# An antibody Fv against an Mrr domain protein

The target is a bacterial protein containing a type IV restriction endonuclease Mrr domain. Its site comprised a helical stretch from lysine 12 to lysine 21, the loop that follows, and a nearby basic loop.

Target sequence: MANIISEKFVEKAILKHLAKKGWDYNIKTKGLHEHGCDIVVTSSRNKNKATRFYIECKKKSYAKSAKSVNETQWLYALGQLVTRMRVIAKHAYKYGLGLPEVSATIALRRIPWQVARHLCLYIFAVDNRGNVIEYSPKDFKKFQTRR

Starting heavy and light variable domains, each numbered sequentially: VH: QVQLVQSGAEVKKPGSSVKVSCKASGYTLANYMTHWVRQAPGQGLEWIGYIVLYVDFTEYNQKFKDKATITADESTNTAYMELSSLRSEDTAVYYCARYEYGFRYWGQGTLVTVSS VL: DIQMTQSPSTLSASVGDRVTITCSASSSVDDLHWYQQKPGKAPKLLIYTTTNLASGVPARFSGSGSGTEFTLTISSLQPDDFATYYCHQRDGGVHTFGQGTKVEVK

The two are predicted to dock like this:
Amino acid sequence: MANIISEKFVEKAILKHLAKKGWDYNIKTKGLHEHGCDIVVTSSRNKNKATRFYIECKKKSYAKSAKSVNETQWLYALGQLVTRMRVIAKHAYKYGLGLPEVSATIALRRIPWQVARHLCLYIFAVDNRGNVIEYSPKDFKKFQTRR
Amino acid sequence: QVQLVQSGAEVKKPGSSVKVSCKASGYTLANYMTHWVRQAPGQGLEWIGYIVLYVDFTEYNQKFKDKATITADESTNTAYMELSSLRSEDTAVYYCARYEYGFRYWGQGTLVTVSS
Amino acid sequence: DIQMTQSPSTLSASVGDRVTITCSASSSVDDLHWYQQKPGKAPKLLIYTTTNLASGVPARFSGSGSGTEFTLTISSLQPDDFATYYCHQRDGGVHTFGQGTKVEVK
């Protein structure tokens, strides 16, 4: 069964994926006046060193110009994510982009692996069946060839 | 302010089923993992499984996979656990709990007694 | 599944005693919690993630350990501390409890 890849669909697929990997799962529903990432989850392994995972999600475009949009939307997701980046001594941070497969592949090629490592940036590639592939910062290197 | 209130004690015959409820207040149940844990008389604690309704996901302890069914109802903010094909060994207190750096919030427990 | 074994199963103690309970895991765990339970009541979280006191838990309770060996210590036992104590782990999303340690009046 193939589904339309809406932003909510991407969000739910990633949250399900994270639940399966044992993340402690306290979803805060965005309120009218809240600004923040589409997904914020935490690890409960150590409350004093709790890891927060901030993830911005994008839908797949089915519009007339869909190819161009799907090829560039990761830029907007990354820009939004950058506005959430913080340095707080008591917390470890992970950052992620939740993207349809086509957009995820482009981001994996275009974002330098050194930058992904420095930002602790993950990519969650979501297909139209809700399957998720998680790419860690060190996985970016596999998609990039440098001389 | 967070509370979990469970349904009352049940006495059941072998072979029957029982459905235990767990009503949450002070938070939206669908957005959290709701767990079930049992304790047979004079025994320790056993984890049964959990549900996260927002993502339509349940996970079970393998021991209880064919015994327990965990569901939830967003409109009533209530989680449920149904036990099927009851045997005397299923006699226990059944707890619901919310995980947040350990099982921080617990229901009061529901005694299910299975006897002829 | 990771098996959790507590020692001792029963401990007789007097008010003022230093009480130590151990929890051994069959393989290494990172995410270990301790609970107190009194007859007819739900368990109460005491220590989460090995060393952290839960809200409202007296400072006489402490946790330590790593890998496969963990301890709960009550530095000076109080009358309210006669109860059964459980350790709990969740590595890999599978939750297991120790069999319990009953602390009773000597």
């Amino acid at each position: 069964m193939a589904n339309i890849i809406s932003e909510k669909f991407v969000e739910k697929a990633i949250l399900k994926h994270l639940a399966k990997k044992g993340w402690d799962y306290n979803i805060k529903t965005k309120g009218l006046h809240e600004h923040g990432c589409d997904i914020v989850v935490t690890s409960s392994r150590n409350k004093n060193k709790a890891t927060r995972f901030y993830i911005e999600c994008k839908k797949k475009s089915y519009a007339k110009s869909a190819k161009s949009v799907n090829e560039t939307q990761w830029l907007y997701a990354l820009g939004q994510l950058v506005t959430r980046m913080r340095v707080i001594a008591k917390h470890a941070y992970k950052y992620g982009l939740g993207l349809p497969e086509v957009s995820a592949t482009i981001a994996l090629r275009r974002i330098p692996w050194q930058v992904a490592r420095h930002l602790c940036l993950y990519i969650f590639a979501v297909d139209n069946r809700g399957n998720v592939i998680e790419y860690s910062p060190k996985d970016f290197k596999k998609f990039q060839t440098r001389r | 302010q967070v509370q979990l209130v469970q349904s009352g004690a049940e006495v059941k015959k072998p072979g029957s089923s029982v459905k235990v409820s767990c009503k949450a207040s002070g938070y939206t149940l669908a957005n959290y993992m709701t767990h079930w844990v049992r304790q047979a008389p004079g025994q320790g604690l056993e984890w049964i499984g959990y549900i996260v309704l927002y993502v339509d996901f349940t996970e079970y302890n393998q021991k209880f996979k064919d015994k327990a069914t965990i569901t939830a109802d967003e409109s009533t903010n209530t989680a449920y656990m149904e036990l099927s094909s009851l045997r005397s060994e299923d006699t226990a207190v059944y707890y619901c709990a919310r995980y947040e750096y350990g099982f921080r919030y617990w229901g009061q427990g529901t005694l299910v007694t299975v006897s002829s | 599944d990771i098996q959790m074994t507590q020692s001792p199963s029963t401990l007789s103690a007097s008010v003022g005693d230093r009480v130590t309970i151990t929890c051994s895991a069959s393989s290494s765990v990172d995410d270990l919690h301790w609970y107190q339970q009194k007859p007819g009541k739900a368990p109460k979280l005491l220590i989460y993630t090995t060393t952290n006191l839960a809200s409202g838990v007296p400072a006489r309770f402490s946790g330590s350990g790593s890998g496969t060996e963990f301890t709960l210590t009550i530095s000076s036992l109080q009358p309210d501390d006669f109860a059964t104590y459980y350790c709990h782990q969740r590595d890999g999303g599978v939750h297991t409890f120790g069999q319990g340690t009953k602390v009773e009046v000597k």

All structures and binding outcomes here were computed, and none came from an assay. Each round mutated the best design so far, called the parent.

## The target's Trp23 loop and Arg45

Round 1 introduced heavy Met33Lys in CDR-H1. The starting design had no reliable pose, so the methionine's contacts were unknown. The model suggested higher affinity, and this design became the parent. Lysine hydrogen-bonded to the backbone of target Trp23, probably supplying an anchor that methionine's nonpolar tip could not.

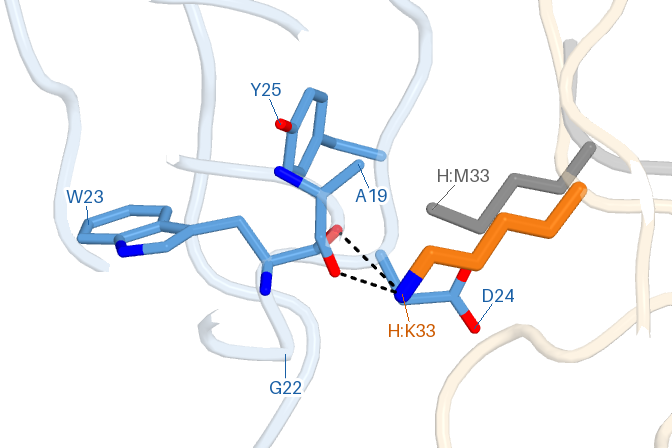
Heavy Met33Lys near target Trp23 and Asp24, with the old side chain gray, the new one orange and the target blue. Dashes in these pictures mark polar contacts in a single prediction; the text goes by what most predictions agree on, which may be fewer bonds.

Round 2 tested light Asp31Tyr in CDR-L1, where aspartate rested against target Arg45. The variant was predicted to bind about as before and was set aside. Tyrosine also lay against Arg45, suggesting that a ring and an acid suited this arginine similarly.

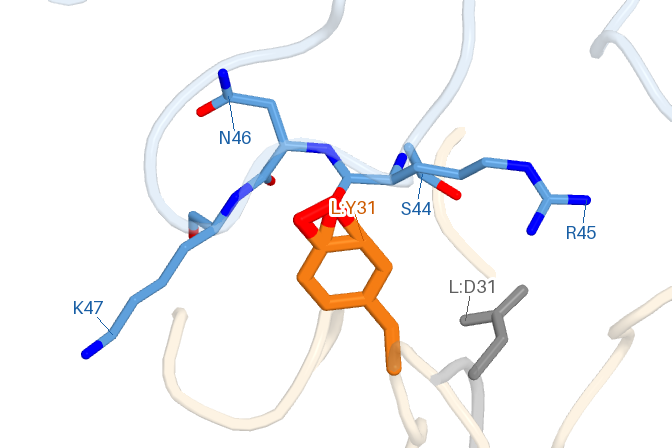
Light Asp31Tyr beside target Arg45.

## The helix end and adjoining backbone

Round 3 combined heavy Asn31Gly with light Gly93Ser. The asparagine, in CDR-H1, shared a backbone hydrogen bond with target Ile27; the glycine, in CDR-L3, had no lasting contact. The model estimated that the pair boosted binding, and both were kept. Heavy Gly31 only grazed the target and heavy Val55 left target Lys16, but light Ser93 packed against target Lys20 and hydrogen-bonded to its backbone. That new attachment may have outweighed the losses, although neither mutation was tested alone.

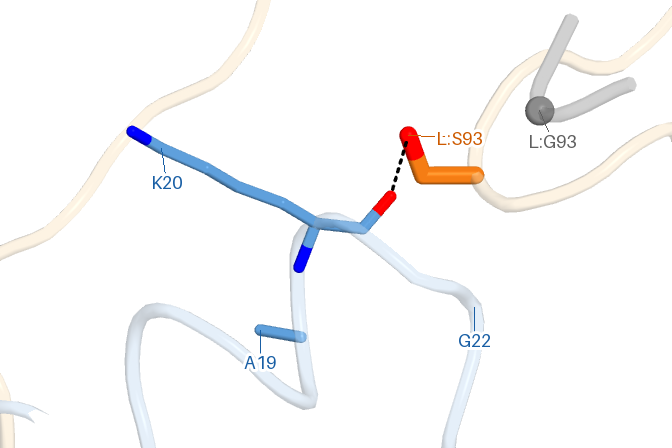
Light Gly93Ser near target Ala19, Lys20 and Gly22.

Round 4 tried heavy Lys33Tyr. The lysine touched target Ala19 and hydrogen-bonded to the backbone of Ala19 and Trp23. The predicted hold became far looser than the parent's, so lysine stayed. No reliable pose emerged; a rigid ring presumably could not replace a flexible chain presenting an amine to backbone carbonyls.

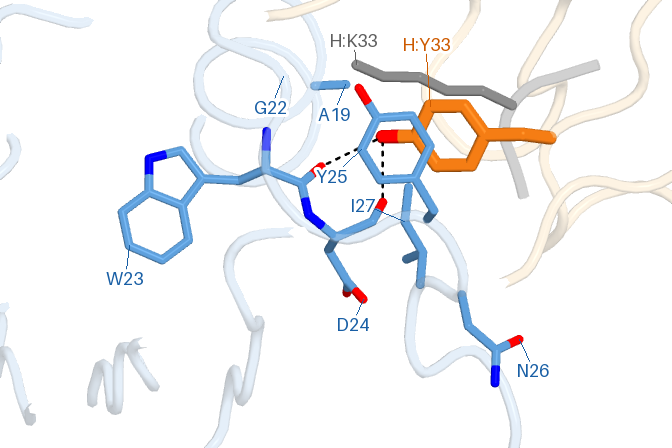
Heavy Lys33Tyr near target Ala19, Trp23 and Asp24.

Round 5 paired heavy Tyr32Arg with light Arg90His. The CDR-H1 tyrosine packed against and hydrogen-bonded to target Asn26. The CDR-L3 arginine formed a salt bridge with target Asp24 and hydrogen bonds with Ser44 and the Gly22 backbone. The variant roughly matched the parent in predicted binding and was not retained. Heavy Arg32 still touched Asn26, while light His90 merely brushed target Arg45 and light Ser93 lost target Lys20. New packing of heavy Val55 on target Lys16 and heavy Tyr101 on target Asn46 may have compensated.

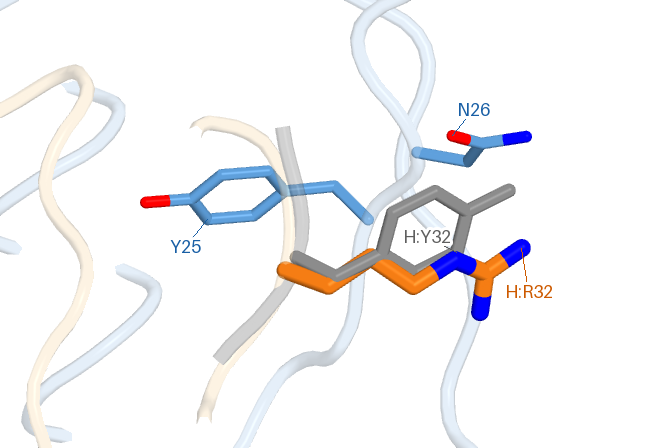
Heavy Tyr32Arg beside target Tyr25 and Asn26.

## The basic loop

Round 6 made light Tyr48His, at a framework position that packed against target Lys47. The computed effect on complex formation was negligible, and the parent stood. Histidine made no persistent contact, and light Arg90 came near the like-charged target Arg45. The tyrosine's packing apparently contributed little.

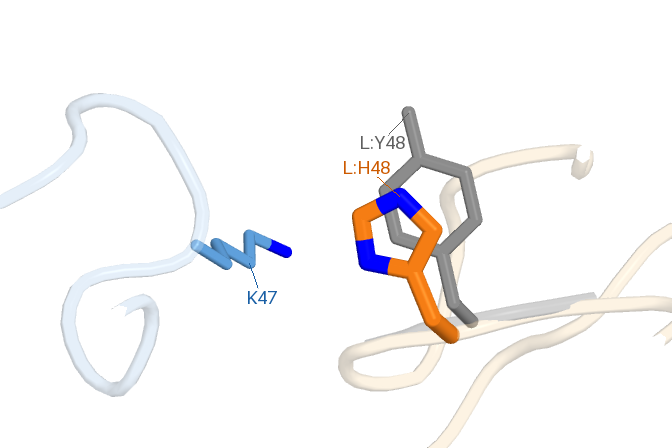
Light Tyr48His beside target Lys47.

Round 7 introduced light Thr49Ile in CDR-L2. Threonine touched target Arg45 and Asn46 and hydrogen-bonded to the Arg45 backbone. The model suggested far lower affinity, and the mutation was dropped. No dependable pose remained. Isoleucine is branched like threonine but larger and without a hydroxyl, so lost hydrogen bonding or crowding was the likely cause.

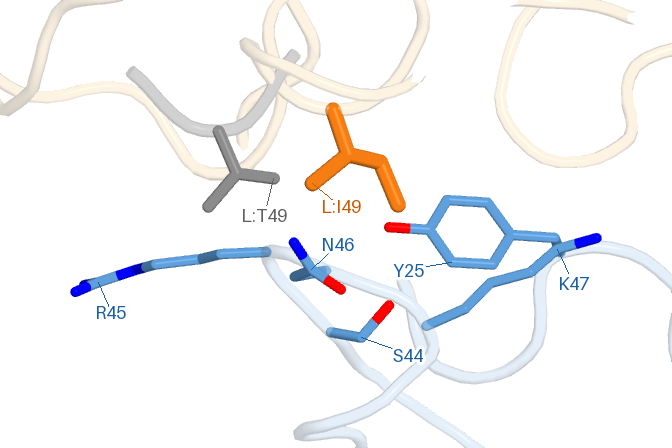
Light Thr49Ile near target Arg45 and Asn46.

## The helix face and the Tyr25 region

Round 8 tested heavy Tyr32Asn/Val55Ile. The tyrosine contacted and hydrogen-bonded to target Asn26; the CDR-H2 valine lay against target Lys12 and Leu15. The variant was predicted to bind more readily and became the parent. Heavy Asn32 scarcely touched the target, but Ile55 extended its packing to target Lys16, and heavy Gly31 gained a backbone hydrogen bond with target Ile27. Fuller coverage of the helix and a closer backbone fit could both have helped.

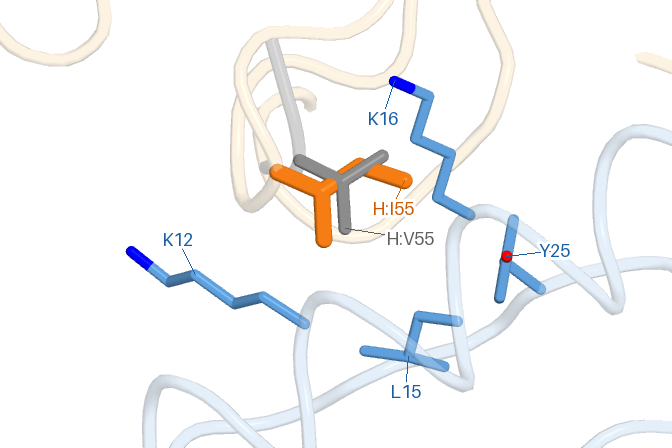
Heavy Val55Ile near target Lys12, Leu15 and Lys16.

Round 9 made heavy Val52Tyr/Tyr99Phe. The CDR-H2 valine packed against target Tyr25, and the CDR-H3 tyrosine against target Asp24. The model estimated that binding diminished sharply, so both were discarded. There was no reliable pose to inspect. Crowding at position 52 was plausible, but the lost hydroxyl at 99 could not be excluded.

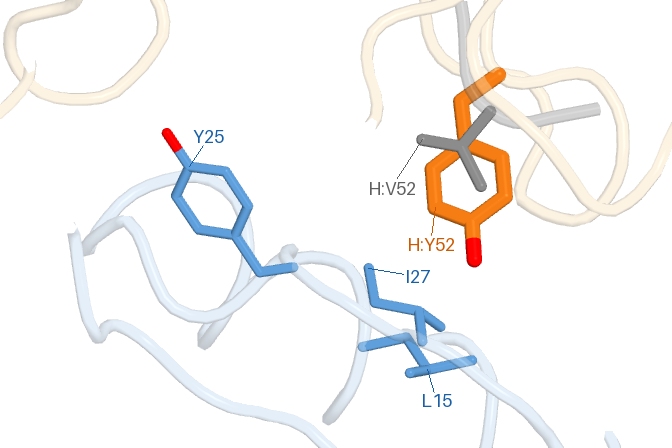
Heavy Val52Tyr near target Leu15, Tyr25 and Ile27.

## Around Ala19 and Lys20

Round 10 combined heavy Lys33Tyr with light Asp91Phe. The lysine still bonded to the backbone of target Ala19 and Trp23, while the CDR-L3 aspartate had no regular partner. The modelled hold was much looser, and the parent remained. Again no pose was dependable. Lys33Tyr had done this alone, so little could be learned about Phe91.

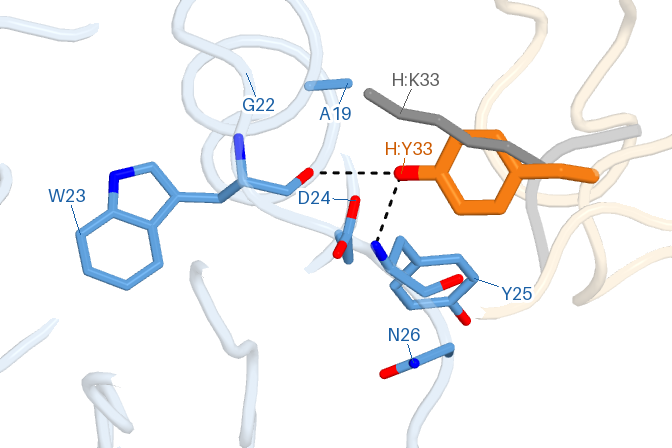
Heavy Lys33Tyr amid target Ala19, Gly22 and Trp23.

Round 11 tried light Asn52Glu/Ser93Gly. The CDR-L2 asparagine had no stable contact, whereas the serine packed against target Lys20 and bonded to its backbone. The variant underperformed the parent in predicted binding and was rejected. Glu52 only skimmed target Lys47, and Gly93 target Gly22. Losing the serine's attachment was a plausible explanation, though the glutamate might have contributed.

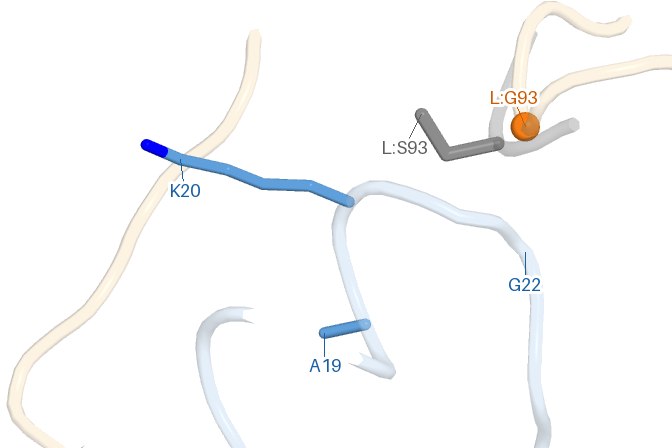
Light Ser93Gly beside target Lys20 and Gly22.

## The heavy-chain loops and the Lys47 edge

Round 12 joined heavy Tyr54Ala/Thr58Ala/Tyr101Val with light Ala54Glu. In CDR-H2, Tyr54 hydrogen-bonded to target Glu11 and packed against Glu11, Lys12, Leu15 and Ile27. In CDR-H3, Tyr101 touched target Ser44. Heavy Thr58 (CDR-H2) and light Ala54 (CDR-L2) had no lasting contacts. The computed consequence for complex formation was a gain, and all four were carried forward.

Heavy Ala54 now touched target Lys28, Val101 spanned target Ser44 to Asn46, and Ala58 remained uninvolved. Light Glu54 formed a salt bridge with target Lys47. Heavy Lys33 gained a salt bridge with target Asp24 and packing on Ile27, while heavy Val52 left target Tyr25. Removing two large rings may have let the binder settle into better charge pairing, but no single mutation could be credited.

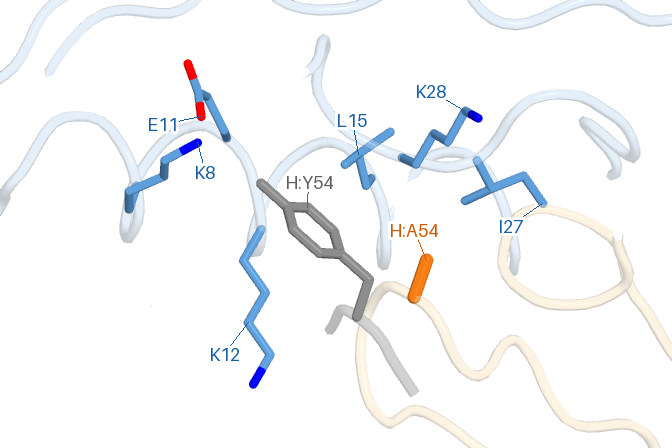
Heavy Tyr54Ala near target Glu11, Leu15, Ile27 and Lys28.

Round 13 made heavy Lys33Ser/Tyr50Gly/Tyr99Pro with light Tyr48Gln. Lys33 paired with target Asp24 and, like Tyr50 of CDR-H2, bonded to the target's Ala19 backbone. Tyr99 rested on target Asp24, and light Tyr48 on target Lys47. The model suggested lower affinity, so the parent stayed. Ser33 hydrogen-bonded to Asp24, and heavy Asn32 engaged target Tyr25 and Asn26, but the other three new residues made little or no contact. Light Arg90 and Ser93 also lost their bonds to the target backbone. The new contacts probably could not replace the salt bridge and the grip on the helix end.

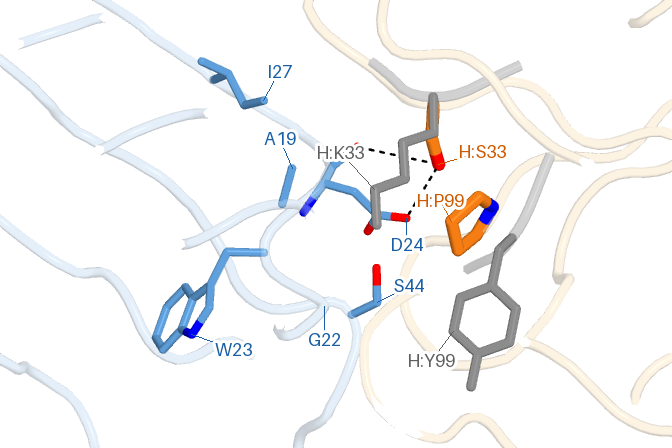
Heavy Lys33Ser/Tyr99Pro near target Ala19 and Asp24.

Round 14 tested heavy Tyr99Ile, replacing the ring that lay on target Asp24. The variant was expected to bind much as before and was not adopted. Isoleucine kept that packing and its backbone bonded to target Tyr25, while heavy Ile55 reached target Ile27. Neither ring nor hydroxyl seemed essential here.

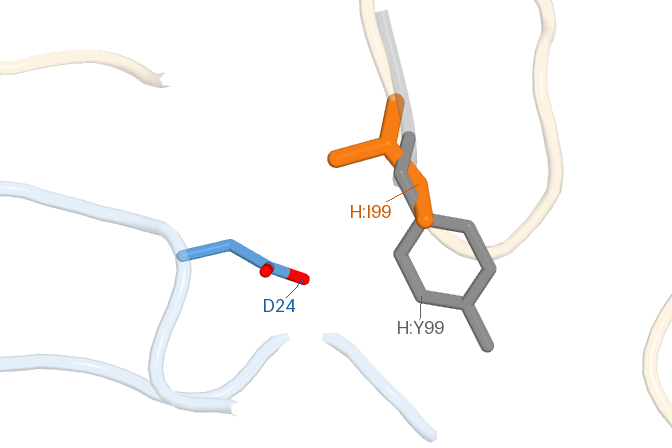
Heavy Tyr99Ile beside target Asp24.

Round 15 introduced heavy Ala30Leu/Arg104Lys. The CDR-H1 alanine had no consistent contact, and the CDR-H3 arginine grazed target Lys47. The model estimated essentially unchanged binding, and neither was kept. Leu30 stayed out of contact and Lys104 sat near the like-charged Lys47, so neither appeared to add an attraction.

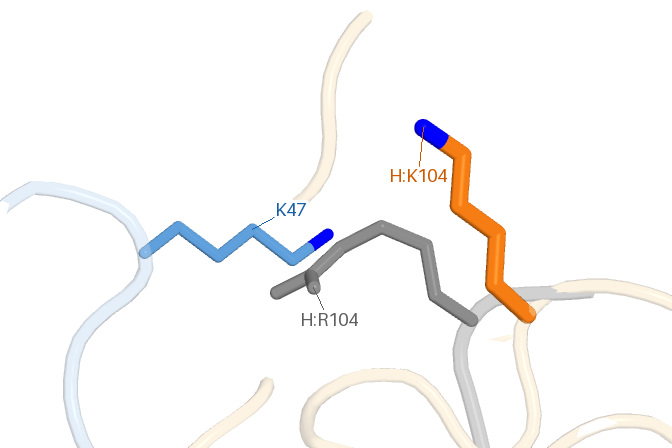
Heavy Ala30Leu/Arg104Lys, showing position 104 beside target Lys47.

## The assembled interface

The round 12 design was the best overall. It carried heavy Asn31Gly/Tyr32Asn/Met33Lys/Tyr54Ala/Val55Ile/Thr58Ala/Tyr101Val and light Ala54Glu/Gly93Ser. Its predicted binding was far better than the start's, with moderate confidence in the interface.

Final sequences: VH: QVQLVQSGAEVKKPGSSVKVSCKASGYTLAGNKTHWVRQAPGQGLEWIGYIVLAIDFAEYNQKFKDKATITADESTNTAYMELSSLRSEDTAVYYCARYEVGFRYWGQGTLVTVSS VL: DIQMTQSPSTLSASVGDRVTITCSASSSVDDLHWYQQKPGKAPKLLIYTTTNLESGVPARFSGSGSGTEFTLTISSLQPDDFATYYCHQRDGSVHTFGQGTKVEVK

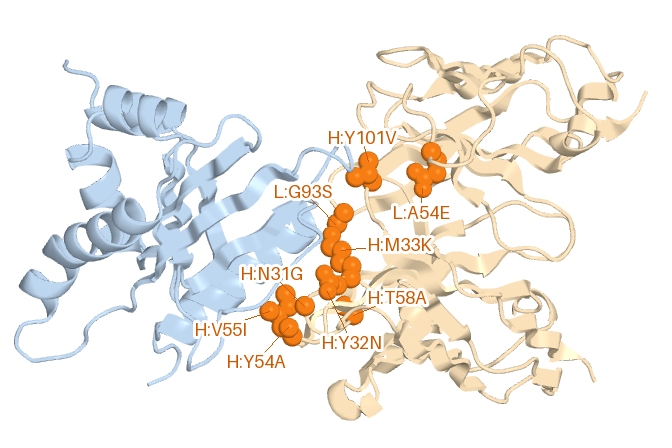
The whole final complex, with the target pale blue, the binder pale orange and the mutated side chains as orange spheres.

The predictions favored polar groups that reached the target's exposed backbone. Single mutations gave the clearest support to a long, positive lysine at heavy 33, near target Ala19 and Asp24, and a small hydroxyl-bearing threonine at light 49, against target Arg45. Heavy Gly31, heavy Tyr50, light Arg90 and light Ser93 made further bonds to that backbone.

With less certainty, they favored acids at light 31 and 54 facing target Arg45 and Lys47, although tyrosine served equally at light 31. Compact aliphatic residues suited heavy 52, 54, 55 and 101, while heavy Phe57 covered target Lys16 and Lys20. The predictions argued against tyrosine at heavy 33 and isoleucine at light 49 and, on evidence from combined mutations only, against enlarging heavy 52 or stripping the side chains from heavy 50 and light 93.